Side-chain replacements in a nanobody designed against ClpS

The target was the ATP-dependent Clp protease adapter protein ClpS from Pelagibacterium.

Target sequence: MSDTSTKQRTQTKLKTARPKLHKVILINDDYTPREFVVKVLESVFRLAEPQAESIMMTAHQKGAAVIAVYTKEIAETKADEAIELSQQFGFPLMVTTEPEE

Starting nanobody, numbered sequentially rather than by an antibody scheme: QVQLQESGGGLVQAGGSLRLSCAASGRTSSINTMGWFRQAPGKEREFVATILLAVGLPYYTDSVKGRFTISRDNAKNTVYLQMNSLKPDDTAVYYCAAGNVRHDGLGLGSAYAYWGQGTQVTVSS

The two are predicted to dock like this:
């Protein structure tokens, strides 16, 4: 009885101790200027300009684009940084996170 | 509280160049934007150029586009205005301004909380 419970708790702890990866997703909007979006991608996500431009254009064309993949905590922190930066200047930029599976 | 100190003004012949500097000190983390306004004698103060400090994105009034370049050095809390192809109409006192400015207020002097004392730029014909 206790052996089965102990083994399952140990397995559960090991599985829950490794956080899943999360996508950070840029959502298109009609108000944030394209060059501002590119600059946010460069500064917050450390992307090179060609990559940042490609992601911005994908979001414009498809409605959304994956920016990068991180652990949950980092993905959420990066998304919040991008949103807060844009809010400082009054832009409605939206960046979300979701599990990668 | 932020203090702004301009430098680099002077007398130059038309077609010449000058580079203005504005160094910020104090609570520089409290500002998101630094830029330049100018005032010629008998005229209202007008917007010249500004830069969003966190992202390095510049904005210019139409009459200076292609001739003036604003840039930043965040490590020194300093912005620069490179003024090329100067015209007599560019003669003015140039003021550095800083603040927490929303994108739709970038050209409005009232949106900037901090101001330098100004530096004279005179362009002779």
């Amino acid at each position: 009885m206790s052996d089965t419970s102990t083994k399952q708790r140990t397995q559960t702890k090991l599985k829950t101790a490794r956080p899943k990866l999360h996508k950070v997703i840029l959502i298109n909007d009609d108000y944030t200027p394209r060059e501002f979006v590119v600059k946010v991608l460069e500064s917050v996500f450390r992307l090179a300009e060609p990559q940042a431009e490609s992601i911005m254009m994908t979001a414009h064309q498809k409605g959304a684009a994956v920016i990068a993949v991180y652990t949950k905590e980092i993905a959420e922190t990066k998304a919040d940084e991008a949103i807060e930066l844009s809010q400082q200047f009054g832009f409605p930029l939206m960046v979300t996170t979701e599990p990668e599976e | 509280q932020v203090q702004l100190q301009e430098s680099g003004g002077g007398l130059v012949q038309a077609g010449g160049s000058l580079r203005l500097s504005c160094a910020a000190s104090g609570r520089t983390s409290s500002i998101n934007t630094m830029g330049w306004f100018r005032q010629a004698p008998g005229k209202e103060r007008e917007f010249v150029a500004t830069i969003l400090l966190a992202v390095g994105l510049p904005y210019y009034t139409d009459s200076v586009k292609g001739r003036f370049t604003i840039s930043r050095d965040n490590a020194k809390n300093t912005v620069y205005l490179q003024m090329n192809s100067l015209k007599p109409d560019d003669t003015a006192v140039y003021y550095c301004a800083a603040g927490n400015v929303r994108h739709d207020g970038l050209g409005l002097g009232s949106a900037y909380a901090y101001w330098g004392q100004g530096t004279q730029v005179t362009v002779s014909s």

All structures and outcomes described here were computed, and none was tested by experiment.

Design 1. The starting binder received p.Thr33Ala, p.Val55Ile, p.His103Phe and p.Leu108Ile. Val55 (CDR2) had rested on the target's helical residues Phe36, Lys39 and Leu85. His103 (CDR3) had lain against target Gly90 and Phe91, with a hydrogen bond between its backbone and that of target Phe89. Thr33 (CDR1) had grazed Phe89, and Leu108 (CDR3) had no persistent contact. With these replacements in place, the binder was predicted to underperform the starting design, and they were dropped. Ile55 kept valine's partners, while Phe103 kept the backbone bond and packed on target Phe89 and Phe91. Binder Asn32 lost its hydrogen bond to the target Gln88 backbone, but no single replacement could be blamed.

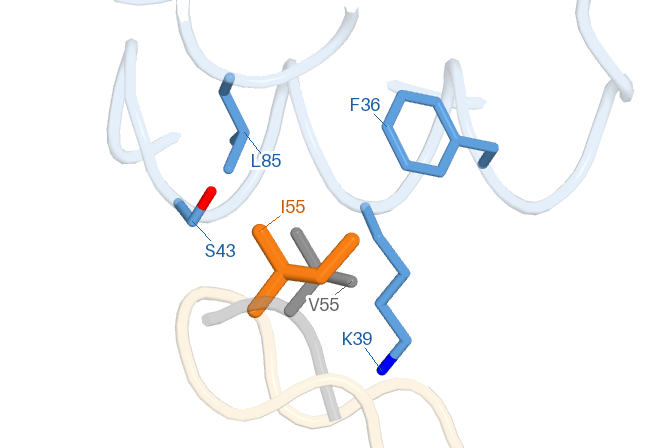
Replacement p.Val55Ile near target Phe36, Lys39 and Leu85, with the old side chain gray, the new one orange and target residues blue. Throughout, dashed lines are the polar contacts of just the one model drawn; the discussion ignores those that don't recur across predictions.

Design 2. The replacement p.Leu106Ile altered a CDR3 leucine that had no steady contact with the target. Against the starting design, predicted binding was stronger, and this became the best design so far. Ile106 packed on target Phe89, as did binder Tyr59 and His103, and Val55 reached target Val40. Binder Asn32 gave up its contacts with Gln88 and Phe89. Branching nearer the backbone may have positioned the loop to enclose the Phe89 ring more fully.

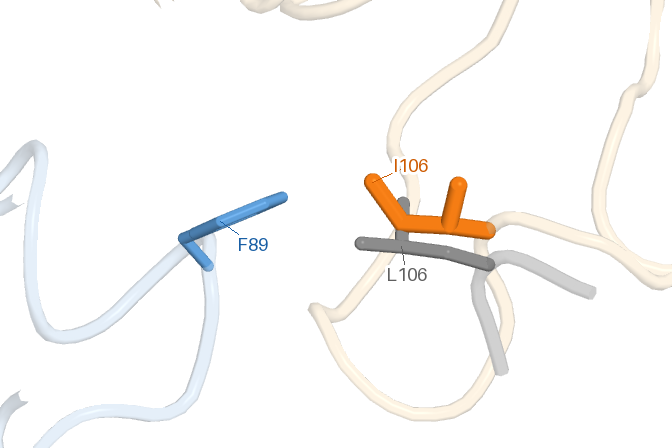
Replacement p.Leu106Ile beside target Phe89.

Design 3. This design combined p.Thr33Ala, p.Val55Leu, p.Leu57Met and p.Asn100Ser. Val55 had been touching target Lys39, Val40 and Leu85, and Leu57 (CDR2) target Glu35, Phe36 and Lys39. Thr33 had skimmed Phe89, while Asn100 (CDR3) had no stable partner. Versus the best design so far, the model bound better, and all four replacements were carried forward. Leu55 lay on target Phe36, Lys39 and Val40, and Met57 retained leucine's partners, although binder Leu52 left Phe36. Ala33 and Ser100 made no steady contact. The longer Leu55 and flexible Met57 plausibly fitted the helix better, but neither was tested alone.

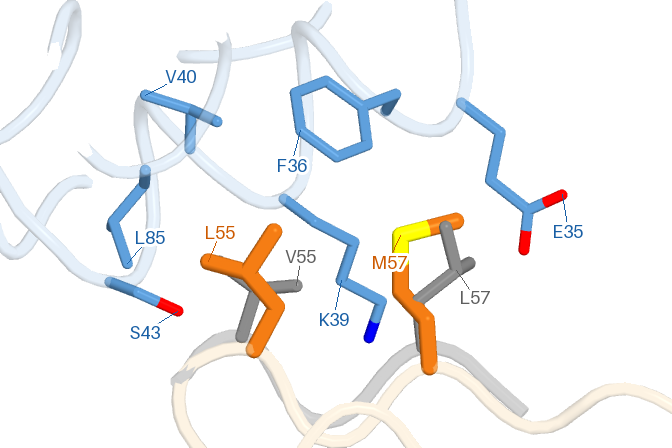
Replacements p.Val55Leu and p.Leu57Met with target Glu35, Phe36, Lys39, Val40 and Leu85.

Design 4. Next came p.Pro58Thr and p.Tyr59Trp in CDR2 and p.Gly105Glu in CDR3. Of the old residues, only Tyr59 had held a contact, with target Phe89. With these replacements, the binder was predicted to outbind the best design so far, and it took that design's place. Trp59 stayed on Phe89, while Thr58 and Glu105 did not engage the target. Binder Asn32 now packed on target Gln88, to which Ser100 formed a hydrogen bond. The broader indole ring may have covered Phe89 better, though changed loop flexibility could also have contributed.

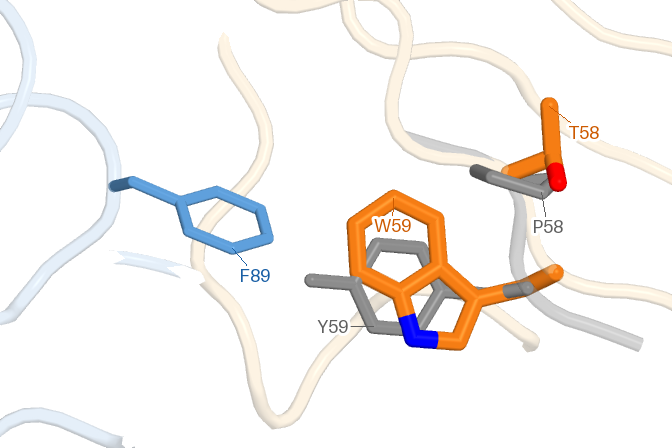
Replacements p.Tyr59Trp and p.Pro58Thr near target Phe89.

Design 5. The reversion p.Trp59Tyr removed the indole that had rested on target Phe89. Relative to the best design so far, computed binding was far weaker, so tryptophan stayed. Tyr59 held no steady contact. Binder Asn32 moved from target Gln88 to Phe89, Leu55 displaced Ala54 on target Leu85, and the Ser100 hydrogen bond disappeared. Tyrosine had reached Phe89 in earlier designs, so the need for the larger ring probably depended on the accompanying Thr58 and Glu105.

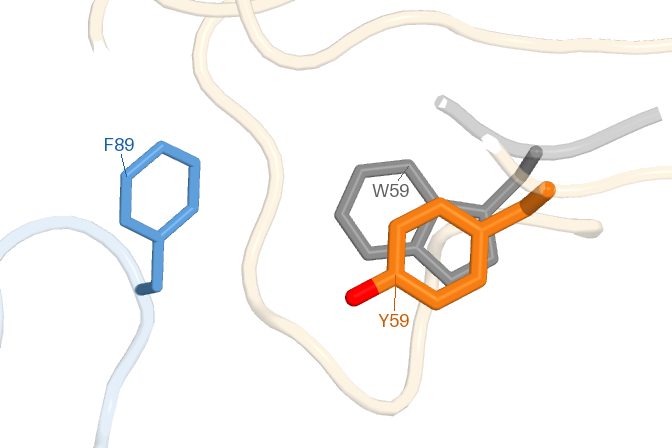
Replacement p.Trp59Tyr near target Phe89.

Design 6. The replacements were p.Ile31Leu, p.Leu52Gly, p.Trp59Phe and p.Ser100Asp. Leu52 (CDR2) and Trp59 had both packed on target Phe89, Ser100 had hydrogen-bonded to target Gln88, and Ile31 (CDR1) had brushed Gln88. Versus the best design so far, the binder was predicted to bind far worse and was set aside. No reliable pose emerged, so new contacts could not be assigned. Removing one side chain and shrinking another presumably stripped nonpolar cover from Phe89.

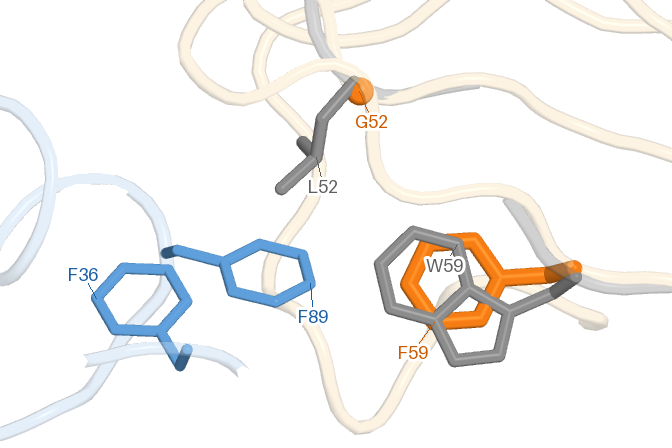
Replacements p.Trp59Phe and p.Leu52Gly, overlaid on the earlier pose, with target Phe36 and Phe89.

Design 7. The single replacement p.Leu55Asp changed the leucine seated on target Phe36, Lys39 and Val40. With aspartate in place, the binder was predicted to fall far short of the best design so far, and leucine was retained. The binder adopted a different pose, in which Asp55 had no lasting contact. Despite the positive charge of Lys39, this patch seemed to call for nonpolar packing, probably because burying a carboxylate beside phenylalanine and valine is costly.

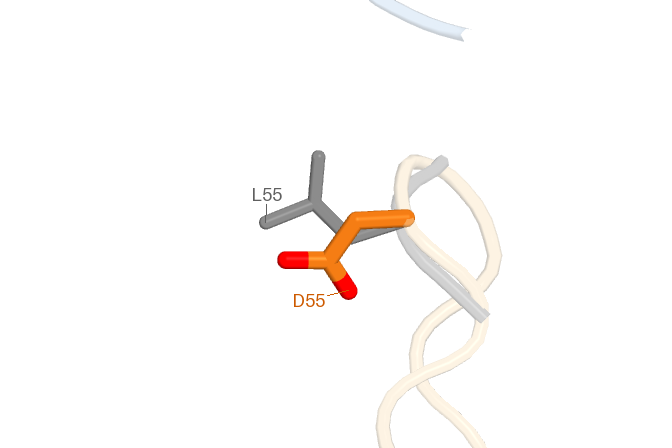
Replacement p.Leu55Asp, with the previous binder overlaid on the new pose and no target residue close enough to draw.

Design 8. This design introduced p.Ala54Met, p.Leu55Ile and p.Ser100Asp. Ala54 (CDR2) had sat against target Leu85, Leu55 against target Phe36, Lys39 and Val40, and Ser100 had bonded to target Gln88. Compared with the best design so far, predicted binding was weaker, and the replacements were not kept. Met54 only grazed target Ser43 and Glu81. Ile55 added target Ser43 and Leu85 to leucine's partners, Asp100 kept a hydrogen bond to Gln88 and packed against it, and binder Met57 lost target Lys39. Methionine may have been too long for alanine's niche, but the contacts did not settle the cause.

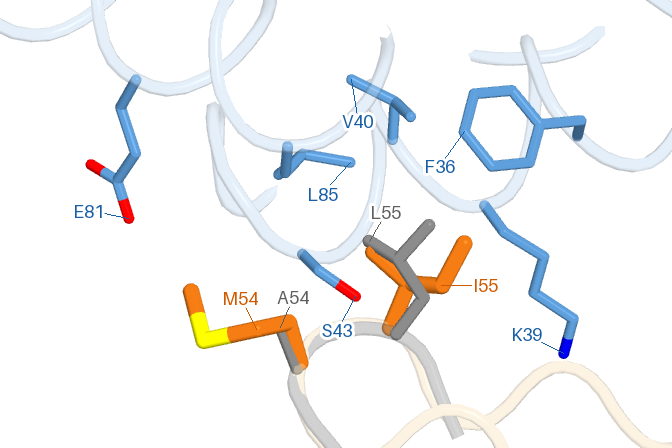
Replacements p.Leu55Ile and p.Ala54Met with target Phe36, Lys39, Val40, Ser43, Glu81 and Leu85.

Design 9. Here p.Ser30Val, p.Ala54Ser, p.His103Val and p.Ile106Met were combined. Ser30 (CDR1) had lightly touched target Gln88, Ala54 had met Leu85, and Ile106 had met Phe89. His103 had spanned target Phe89, Gly90 and Phe91 while making its backbone bond. Versus the best design so far, the model bound far worse and was discarded. Its placement was too uncertain to interpret. Valine may have covered the target loop less well than a flat ring, and serine put a polar group beside Leu85.

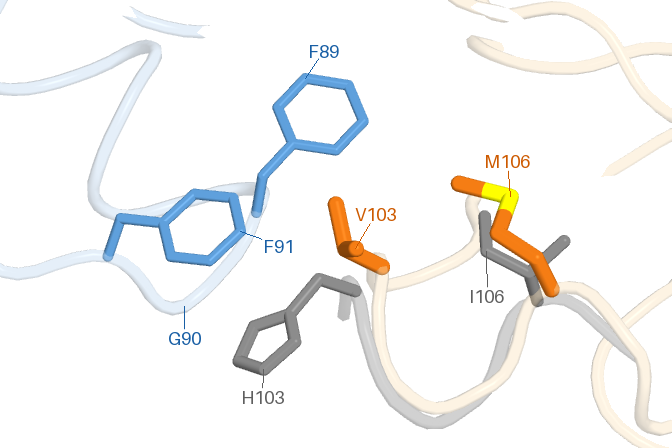
Replacements p.His103Val and p.Ile106Met with target Phe89, Gly90 and Phe91.

Design 10. The binder received p.Leu52Tyr, p.Leu55Gln and p.His103Leu. Leu52 had touched target Phe89, Leu55 the target helix around Phe36, and His103 the target stretch from Phe89 to Phe91. With these replacements, the binder was predicted to underperform the best design so far by a wide margin, and none was kept. No dependable complex was obtained. A polar amide on the nonpolar helix patch was one plausible cause, although both other replacements also disturbed the surroundings of Phe89.

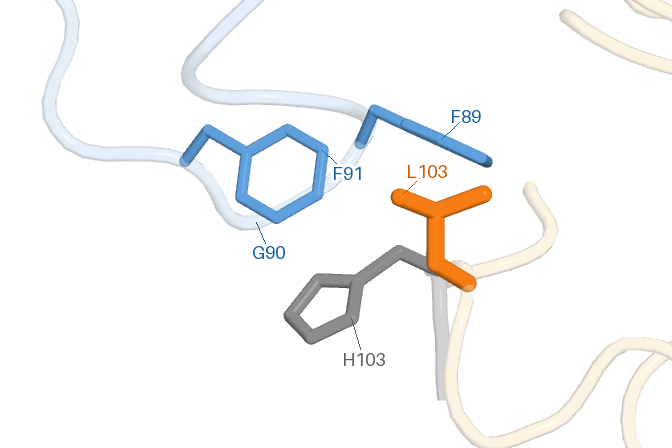
Replacement p.His103Leu, overlaid on the earlier pose, with target Phe89, Gly90 and Phe91.

Design 11. This design carried p.Leu52Thr, p.Leu55Phe and p.Ser100Asp, at positions that had contacted target Phe89, the Phe36 helix and Gln88, respectively. Against the best design so far, computed binding was far weaker, and the design was dropped. The binder could not be placed with confidence. Since Asp100 had been compatible with a defined pose in design 8, suspicion fell more on the shorter, polar Thr52 and the bulky Phe55.

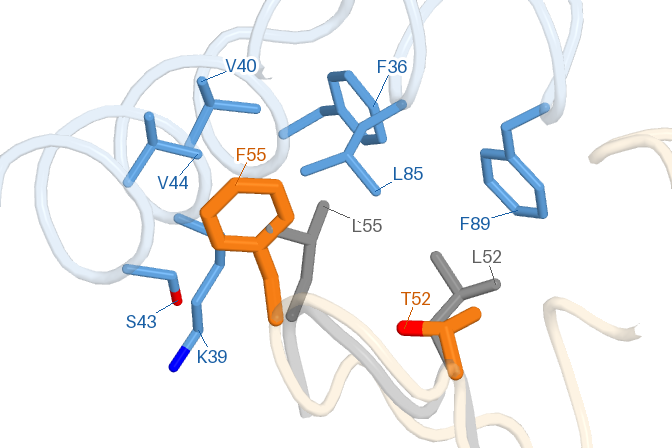
Replacements p.Leu55Phe and p.Leu52Thr, overlaid on the earlier pose, with target Phe36, Lys39, Val40, Leu85 and Phe89.

Design 12. The replacements were p.Ala54Ile, p.Leu55Glu, p.Arg102Trp and p.His103Phe. Ala54 had packed on target Leu85, Leu55 on the Phe36 helix, Arg102 (CDR3) on Phe89, and His103 on Phe89 to Phe91. Versus the best design so far, the binder was predicted to bind far worse and was not pursued. There was no trustworthy pose. Glu55 may have met the same difficulty as Asp55, while the larger residues at 54 and 102 could have added crowding.

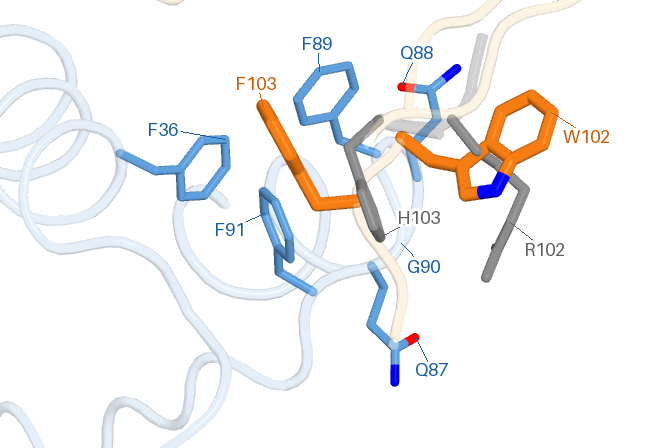
Replacements p.His103Phe and p.Arg102Trp, overlaid on the earlier pose, with target Phe36, Gln88, Phe89, Gly90 and Phe91.

Design 13. This design combined p.Leu52Phe, p.Ser100Tyr and p.Ile106Glu. Leu52 and Ile106 had both lain against target Phe89, and Ser100 had hydrogen-bonded to target Gln88. With these replacements, the binder was expected to trail the best design so far substantially, and they were abandoned. The modelled orientation was unreliable. Glutamate would have brought a charge next to Phe89, and the new rings may not have fitted where smaller side chains had been.

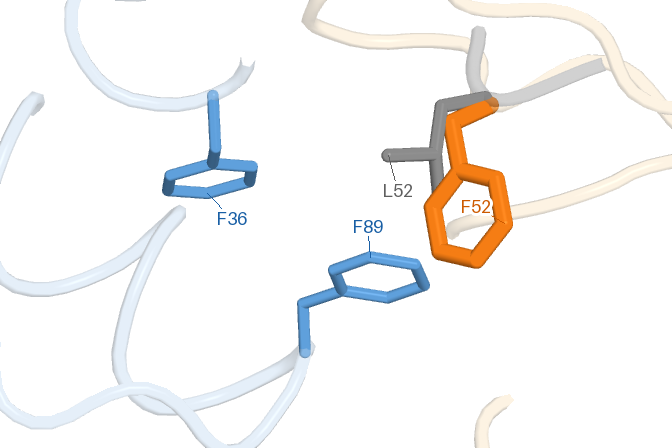
Replacement p.Leu52Phe, overlaid on the earlier pose, with target Phe36 and Phe89.

Design 14. The replacements p.Leu52Ile, p.Arg102Lys and p.His103Tyr all altered residues that had packed on target Phe89, with His103 also covering Gly90 and Phe91. Relative to the best design so far, predicted binding was far weaker, and the earlier residues stayed. Ile52 and Lys102 still touched Phe89. Tyr103 kept the backbone bond but packed on target Pro33, Phe36 and Phe91. Binder Trp59 lost Phe89, Asn32 and Ser100 lost target Gln88, and Asn32 and Leu55 gained Phe89 and Leu85, respectively. The shift resembled that in design 5, suggesting that even chemically similar replacements could unsettle the fit.

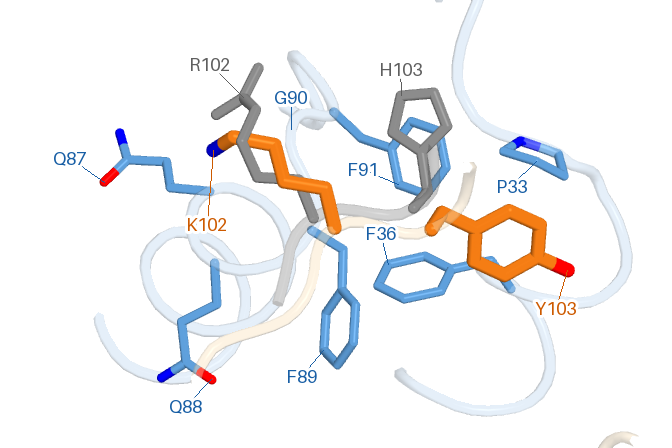
Replacements p.His103Tyr and p.Arg102Lys with target Pro33, Phe36, Phe89, Gly90 and Phe91.

Design 15. Next were p.Met57Thr, p.Val101Phe and p.His103Val. Met57 had lain along target Glu35, Phe36 and Lys39, Val101 (CDR3) had skimmed target Gln88 and Phe89, and His103 had covered Phe89 to Phe91. Versus the best design so far, the model bound far worse and was left aside. No convincing pose was found. Threonine probably lacked methionine's reach along the helix, and Val103 had also appeared in design 9, although never in isolation.

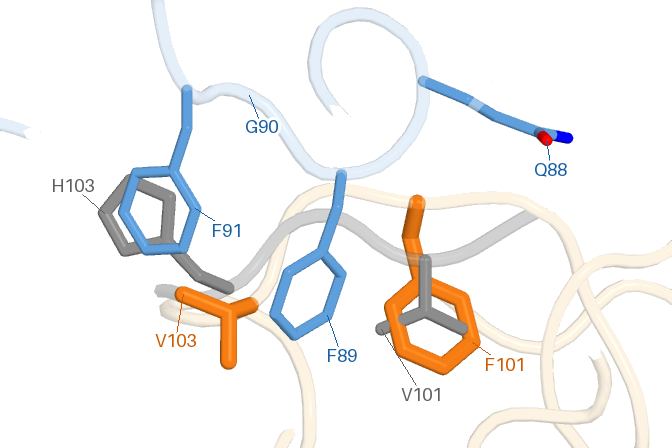
Replacements p.His103Val and p.Val101Phe, overlaid on the earlier pose, with target Gln88, Phe89, Gly90 and Phe91.

Design 16. The binder received p.Asn32Asp, p.Leu55Ser and p.Ile106Lys. Asn32 (CDR1) had packed on target Gln88, Leu55 on Phe36, Lys39 and Val40, and Ile106 on Phe89. With these replacements, the binder was predicted to fall well below the best design so far, and they were not adopted. Its position on the target remained unresolved. Exchanging nonpolar side chains for polar or charged ones at both 55 and 106 probably weakened both main packing sites at once.

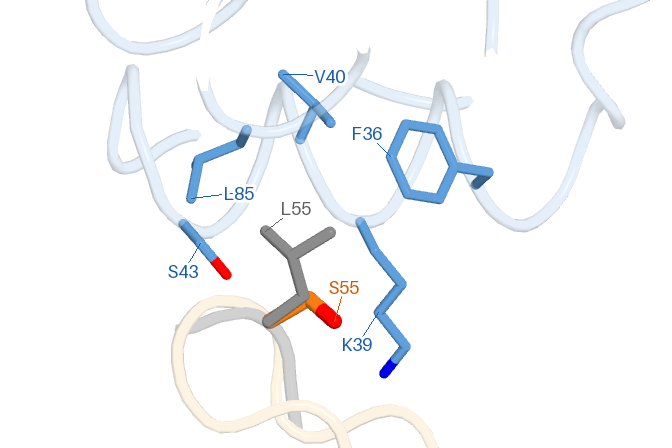
Replacement p.Leu55Ser, overlaid on the earlier pose, with target Phe36, Lys39, Val40, Ser43 and Leu85.

The best design overall was design 4, which had a confidently modelled interface and was predicted to bind far better than the start. It carried p.Thr33Ala, p.Val55Leu, p.Leu57Met, p.Pro58Thr, p.Tyr59Trp, p.Asn100Ser, p.Gly105Glu and p.Leu106Ile.

Final sequence: QVQLQESGGGLVQAGGSLRLSCAASGRTSSINAMGWFRQAPGKEREFVATILLALGMTWYTDSVKGRFTISRDNAKNTVYLQMNSLKPDDTAVYYCAAGSVRHDEIGLGSAYAYWGQGTQVTVSS

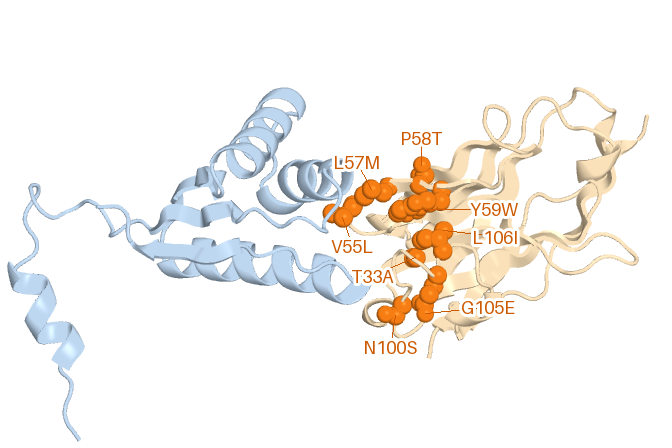
The whole final complex, with the target pale blue, the binder pale orange and side chains differing from the start as orange spheres.

The predictions favored a binder that enclosed target Phe89, using Leu52, Trp59, Arg102, His103 and Ile106. Single replacements supported the large indole at 59 and the beta-branched, nonpolar side chain at 106. His103 added a backbone hydrogen bond to Phe89 and covered the target's Gly90 and Phe91 loop. On the target helix bearing Glu35, Phe36, Lys39 and Val40, the models favored medium-sized nonpolar side chains, namely Leu55 and Met57. The small Ala54 suited target Leu85, while Asn32 packed on target Gln88 and Ser100 hydrogen-bonded to it.

The clearest changes to avoid were aspartate at binder position 55 and, in the final background, tyrosine at 59. The predictions also disfavored every design with another polar residue at 55, a charge at 106, a larger residue at 54, or a replacement for Leu52 or His103, although those changes were only examined in combination with others.